The target is the large ribosomal subunit protein uL29 from the Parcubacteria group: MVFMEYKELKNKSEKELQKLLEDWRNHLRDLRFKASSDQLKNVREIRQTRKNIAQVLFLLGGKKLEKKS

The starting binder is a nanobody: QVQLVETGGGLVQAGGSLRLSCAASGRTISNYYMAWFRQAPGTEREFVALITTDGDANYADSVKGRFVISRDNDKNMAYLQMNSLKSEDTAIYYCGAALVYDDDDEDDDDLKVYWGQGTQVTVSS

The predicted pose of the binder on its target:
Amino acid sequence: MVFMEYKELKNKSEKELQKLLEDWRNHLRDLRFKASSDQLKNVREIRQTRKNIAQVLFLLGGKKLEKKS
Amino acid sequence: QVQLVETGGGLVQAGGSLRLSCAASGRTISNYYMAWFRQAPGTEREFVALITTDGDANYADSVKGRFVISRDNDKNMAYLQMNSLKSEDTAIYYCGAALVYDDDDEDDDDLKVYWGQGTQVTVSS
């Protein structure tokens, strides 16, 4: 599953979120390579992967703020 | 290094409107995804909206149709227009910025997230 909604992500542990981030960064690299080689069938996948990365980044940043107290 | 400052919060009657502003400094936000989160007392921080560098927006189901996120890269600002406000919208609203590059040649530092200090929105019944 490449696409995930915020409500599914919010319940994951920090470790699970960091693993997802790594996986999605690698996936984005592959998509960008395919796009530069004119081999990408679904261009919207790049946009969706970027949104997934952004959601994880915001969740990880939010968890750090909550734990500072 | 990006600093974010939220303004526009306050007290408003149910059914009313407010527009929140997020002023960024230190760097331009043109390459940053911008987001709004909110937190009511005794709860965890909740996603409200995000807007991509290209202007594509996503919303939480609870605010769809009532809230509009926007950005003005020339002014280094992000905005949240809140309409048809309900008492359940009462919270501290936080602006966030996340750097999401396509370029995988850069260090992990280009994925940093920044948060503002928040602005209080109170919706009275």
């Amino acid at each position: 599953m490449v696409f995930m909604e915020y409500k599914e992500l919010k319940n994951k542990s920090e470790k699970e979120l960091q693993k997802l981030l790594e996986d999605w960064r690698n996936h984005l690299r592959d998509l960008r390579f395919k796009a530069s080689s004119d081999q990408l069938k679904n261009v919207r996948e790049i946009r969706q992967t970027r949104k997934n990365i952004a959601q994880v980044l915001f969740l990880l940043g939010g968890k750090k703020l909550e734990k500072k107290s | 290094q990006v600093q974010l400052v939220e303004t526009g919060g306050g007290l408003v009657q149910a059914g009313g409107s407010l527009r929140l502003s997020c002023a960024a400094s230190g760097r331009t936000i043109s390459n940053y995804y911008m987001a709004w989160f909110r937190q009511a007392p005794g709860t965890e921080r909740e996603f409200v909206a995000l807007i991509t560098t290209d202007g594509d927006a996503n919303y939480a189901d609870s605010v769809k149709g009532r809230f509009v996120i926007s950005r003005d890269n020339d002014k280094n600002m992000a905005y949240l227009q809140m309409n048809s406000l309900k008492s359940e919208d009462t919270a501290i609203y936080y602006c966030g910025a996340a750097l999401v590059y396509d370029d995988d040649d850069e260090d992990d530092d280009d994925l940093k997230v920044y948060w503002g200090q928040g602005t209080q929105v109170t919706v009275s019944s």

The site is a helical surface where the target's nonpolar Y6, L28, I53, A54, L57 and F58 sit alongside its basic R25, R29, R32, R47, R50 and K51. Residues are numbered sequentially along each chain, not by an antibody scheme. Every structure and outcome here comes from computational prediction, and none has been checked by experiment. Each trial changes the baseline, meaning the best binder so far.

What does Y33F do in CDR1? It is predicted to be beneficial and becomes the baseline. Like the tyrosine, the phenylalanine rests against the target's R50, K51 and A54. The contacts don't explain the gain, though the hydroxyl appears dispensable.

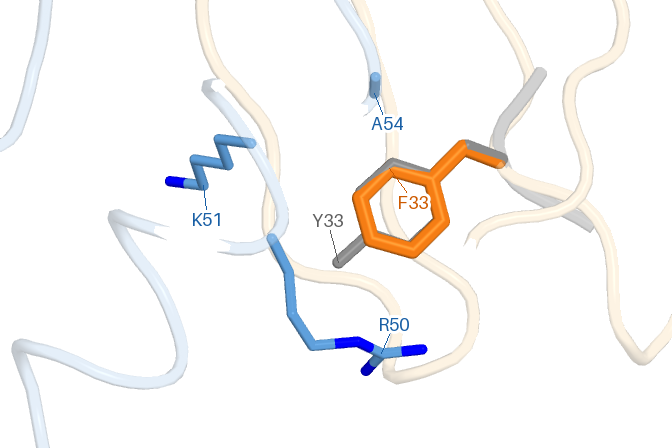
Y33F beside the target's R50, K51 and A54, with the old side chain gray, the new one orange and target residues blue. Only one of the repeated predictions is pictured each time, with dashes for its possible hydrogen bonds; the text counts only contacts that most of the models share.

How does D56S+D102S+V113L fare? The prediction is deleterious, so the baseline stays. In CDR2, serine 56 swaps salt bridges with the target's R47 and K51 for a hydrogen bond to K51. In CDR3, serine 102 loses the target's L28 and R32, while leucine 113 keeps F58 but loses L57. Removing acids from a basic surface is a plausible cost, but no change is isolated.

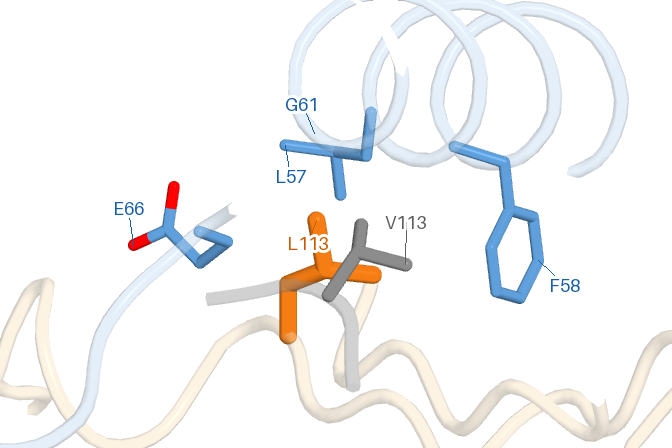
V113L with the target's L57, F58, G61 and E66.

What comes of N58W+A98V+D104T? Together they are predicted to be beneficial, and all three are kept. Position 58 in CDR2 leaves the target's F3 and lays its new ring against R47, Q48 and K51. In CDR3, valine 98 adds the target's A54 to L57 and F58, while threonine 104 loses a backbone hydrogen bond to R29. The binder's L50 also gains the target's K51 and A54, so broader packing may outweigh the losses.

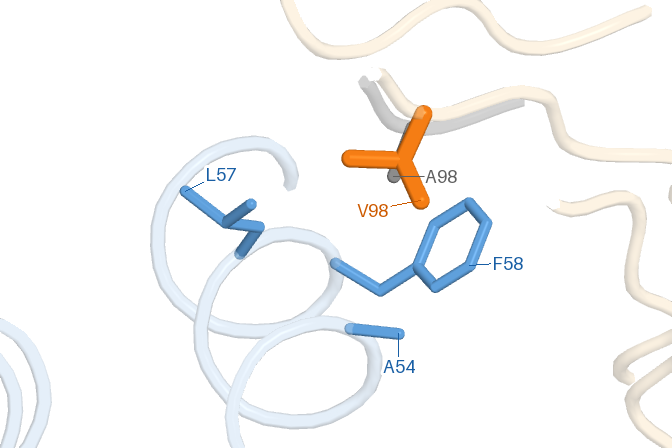
A98V with the target's A54, L57 and F58.

What about E106N in CDR3? This is predicted to be strongly deleterious and is dropped. Neither side chain holds a steady target contact, yet the pose shifts. The binder's L50 and T53 lose their contacts, and its E44 approaches the target's like-charged E66. The glutamate may act indirectly, through loop shape or overall charge.

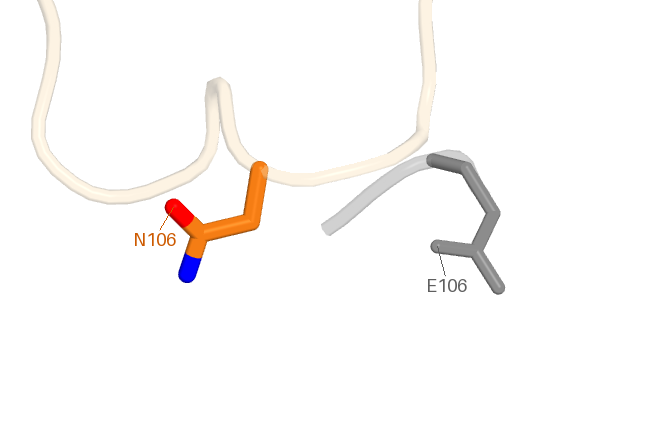
E106N, with the old binder laid onto the new pose and no target residue near enough to draw.

How does the binder respond to F33W+L50E+Y101K? The predicted effect is strongly deleterious, and the baseline stands. The model finds no reliable pose. Previously the binder's F33 and L50 both met the target's A54, and its Y101 lay against L28, R32 and R50, hydrogen bonding to both arginines. A charge beside A54 or an oversized ring could be responsible.

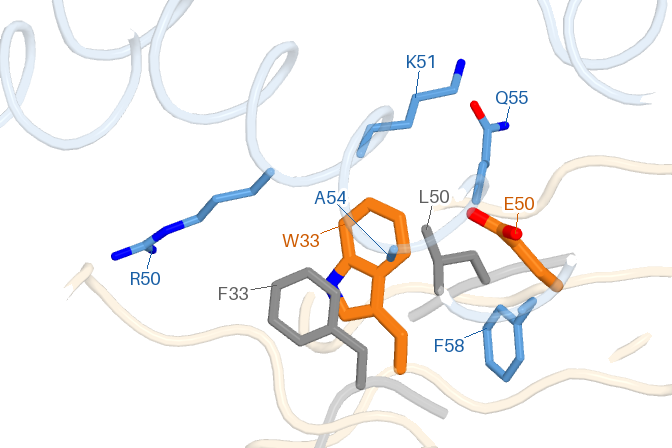
F33W+L50E with the target's R50, K51, A54, Q55 and F58.

What happens with G96F+V100F+D109W in CDR3? The set is discarded, with a strongly deleterious prediction. No placement is dependable enough to read new contacts from. The binder's V100 had sat on the target's I53 and A54, while G96 and D109 only grazed F58 and K64, respectively. Three added aromatic side chains may crowd the interface or reshape the loop.

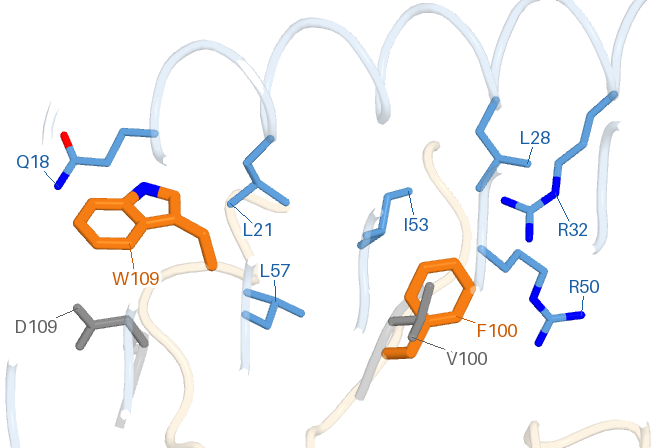
V100F+D109W with the target's Q18, L21, L28, R32, R50, I53 and L57.

Where does D54R+L99I+Y101R lead? It is predicted to be beneficial and forms the new baseline. Arginine 54 in CDR2 replaces a salt bridge to the target's R50 with a like-charge encounter, and isoleucine 99 only brushes L57. Arginine 101 trades the tyrosine's contacts for a backbone hydrogen bond to the target's R25. Meanwhile the binder's V100 gains R50, and its D102 settles against L28 and R32. This reseating of CDR3 may compensate for the unpromising charges.

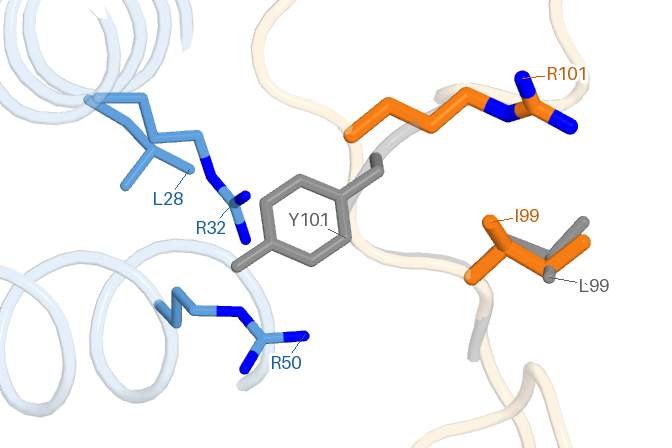
Y101R+L99I with the target's L28, R32 and R50.

What is the effect of G96D+V100H+D102N? It is predicted to be strongly deleterious, so none is retained. Again the complex cannot be placed with confidence. The changes put a charge near the target's F58, a polar ring where valine met R50, I53 and A54, and a neutral amide where aspartate paired with R32. Any of them could contribute.

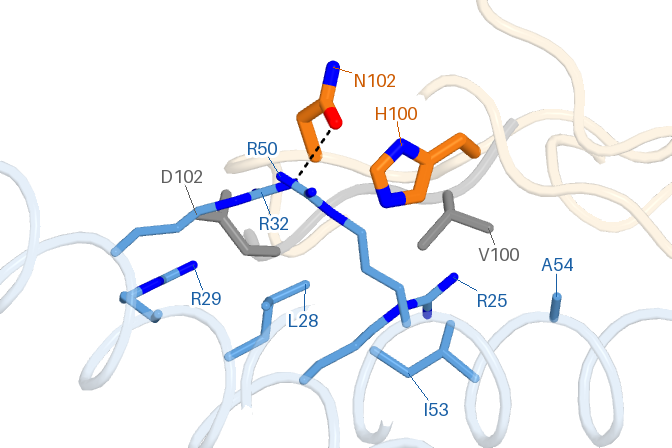
D102N+V100H with the target's R25, L28, R29, R32, R50, I53 and A54.

What does F33Y+W58D+R101E bring? The predicted result is deleterious, and the baseline holds. Glutamate 101 forms salt bridges with the target's R32 and R50, and tyrosine 33 keeps R50 and A54. However, aspartate 58 retains only the target's K51, and the binder's L50 and T53 lose their contacts. New charge pairs apparently do not make up for the rest.

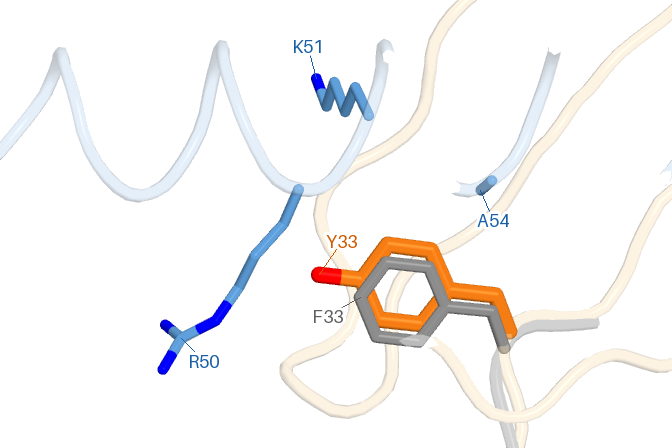
F33Y with the target's R50, K51 and A54.

And W58N alone? This reversion is predicted to be deleterious and is not kept. Asparagine touches and hydrogen bonds to the target's K51 but gives up R47 and Q48. The binder's L50 slides from K51 and A54 to F58, and its T53 loses a hydrogen bond to R50. The broad ring probably helps seat all of CDR2.

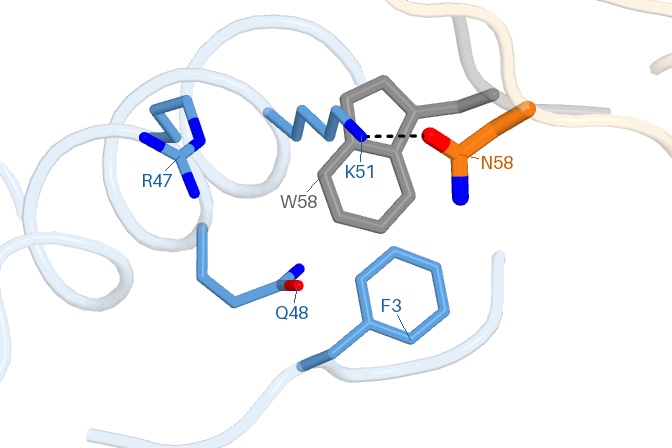
W58N with the target's F3, R47, Q48 and K51.

How does D103P play out in CDR3? A deleterious prediction leaves the baseline in place. The aspartate only skims the target's R25 and R29, whereas proline lies against L28, R29 and R32. The binder's D102 loses L28, however. Proline may displace its neighbor or constrain the backbone, and it also removes a negative charge.

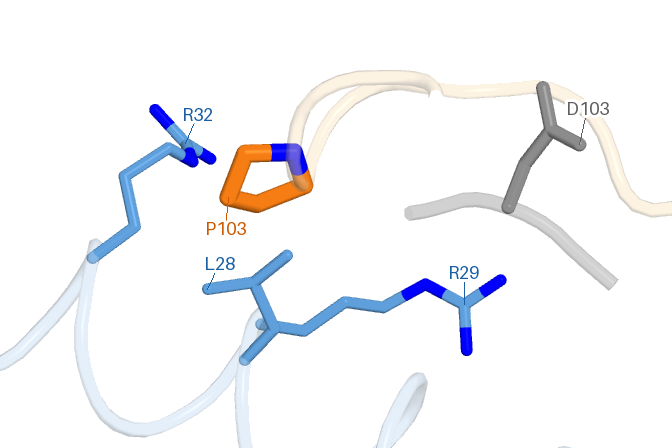
D103P with the target's L28, R29 and R32, the old binder laid onto the new pose.

What follows from V113W? It is predicted to be strongly deleterious and is set aside. The binder's valine fits against the target's L57, F58 and G61, while tryptophan reaches toward L60, G61 and K64. The ring seems too large for the valine's place and abandons the nonpolar L57 and F58.

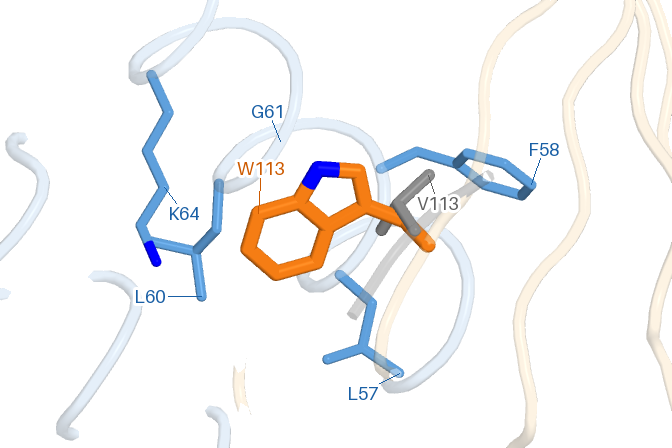
V113W with the target's L57, F58, L60, G61 and K64.

What does R101G do? The prediction is deleterious, so arginine stays. The backbone hydrogen bond to the target's R25 fades to a marginal contact. Glycine's flexibility may loosen the stretch of CDR3 that makes this bond.

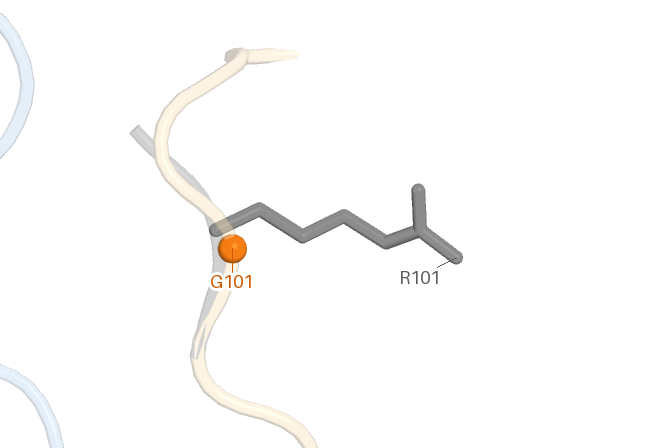
R101G, with no target residue near enough to draw.

How about I99L+R101Y+D102Q? This trial is predicted to be strongly deleterious and goes no further. Leucine 99 grazes the target's L57 much as before, but tyrosine 101 makes no steady contact. Glutamine 102 merely brushes the target's R25, where aspartate had engaged L28, R29 and R32. Losing that salt bridge and both backbone hydrogen bonds is a likely cause, though the changes cannot be separated.

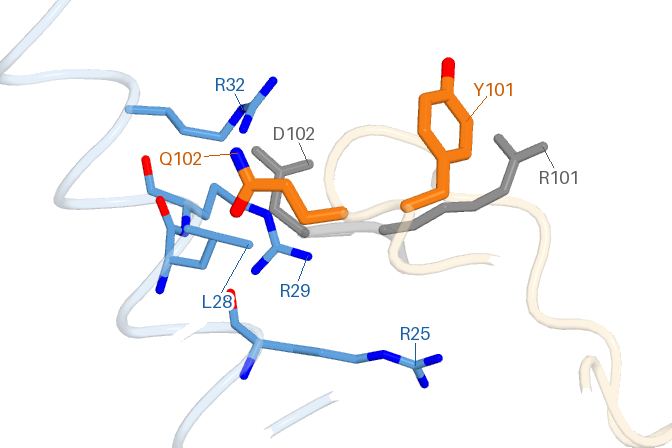
D102Q+R101Y with the target's R25, L28, R29 and R32.

What happens with D56L in CDR2? Its predicted effect is deleterious, and aspartate remains. Leucine touches the target's R47 but cannot form the salt bridge. The binder's T53 also loses R50, and its W58 loses Q48. This suggests that the charge matters, consistent with the earlier trial containing D56S.

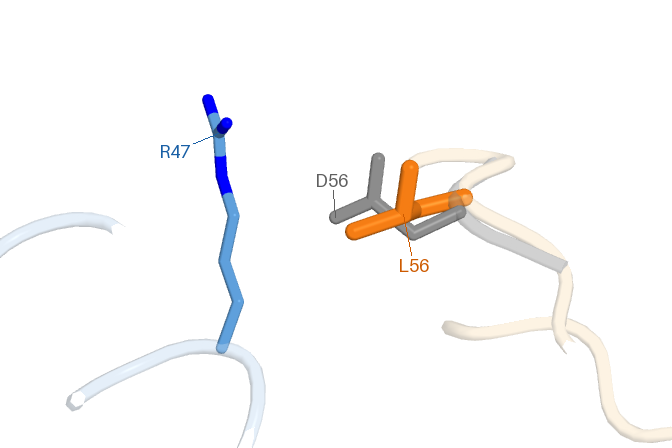
D56L with the target's R47.

How does F33I fare? It is predicted to be strongly deleterious, so phenylalanine is retained. Isoleucine keeps the target's A54 but not R50, and the binder's L50 and T53 lose A54 and R50, respectively. Being nonpolar seems insufficient here, perhaps because a flat ring is better at supporting the long arginine side chain.

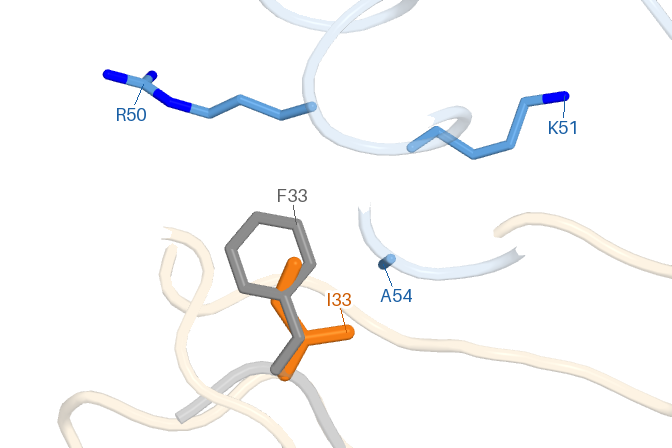
F33I with the target's R50, K51 and A54.

What comes of T52S in CDR2? The change is predicted to be beneficial and is carried forward. Neither residue steadily touches the target, and the binder's W58 even loses the target's Q48. The contacts offer no explanation for this gain.

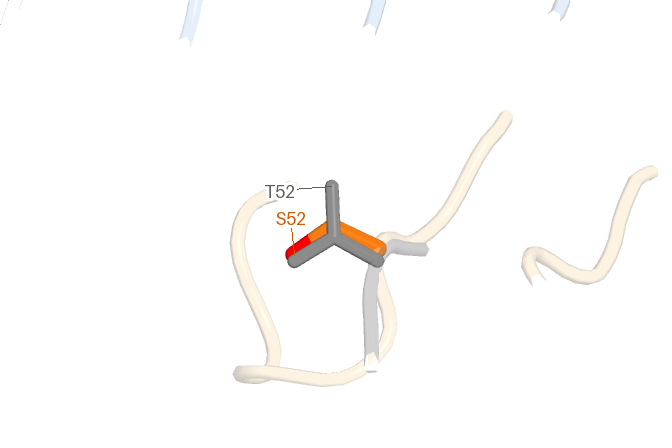
T52S, with no target residue near enough to draw.

What does V100Y do in CDR3? The prediction is strongly deleterious, leaving the baseline unchanged. Tyrosine keeps the target's R50 and I53 but loses A54, and the binder's R101 and D102 lose their backbone hydrogen bonds to R25 and R29. The ring probably pushes the loop out of place, which also fits the trials containing V100F and V100H.

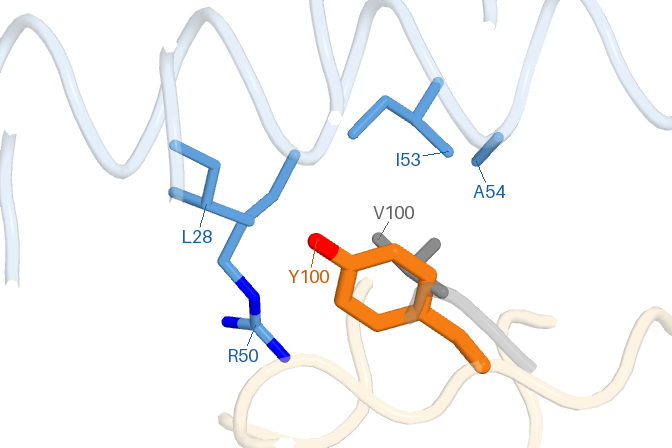
V100Y with the target's L28, R50, I53 and A54.

The best design overall carries Y33F+T52S+D54R+N58W+A98V+L99I+Y101R+D104T. It is predicted to be far better than the start, with moderate confidence in the modelled interface.

Its sequence is: QVQLVETGGGLVQAGGSLRLSCAASGRTISNYFMAWFRQAPGTEREFVALISTRGDAWYADSVKGRFVISRDNDKNMAYLQMNSLKSEDTAIYYCGAVIVRDDTDEDDDDLKVYWGQGTQVTVSS

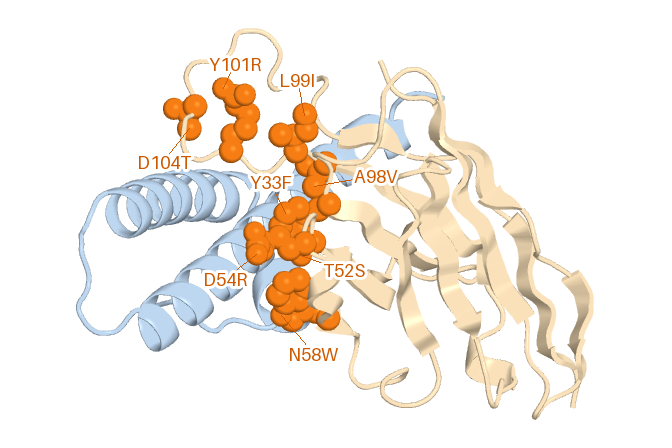
The final complex, with the target pale blue, the binder pale orange and the side chains that differ from the start as orange spheres.

What, then, does this target want from a binder? The predictions favor compact nonpolar side chains over its I53, A54, L57 and F58, supplied by the binder's V98, V100 and V113 with help from L50. The framework's F37, F47 and W115 extend this cover across the target's Y6, F58 and L65. Aromatic rings are favored against the long basic side chains, with the binder's F33 on R50 and its W58 on R47 and K51.

At the edges, the predictions favor the binder's D56 paired with the target's R47 and its D102 with R32, alongside hydrogen bonds from T53 to R50 and backbone bonds from R101 and D102 to R25 and R29. They also favor S52 and E106 in the binder, although neither makes steady contact. They argue against large rings at binder positions 100 and 113, losing the rings at 33 and 58, neutralizing those acids, and introducing glycine at 101 or proline at 103.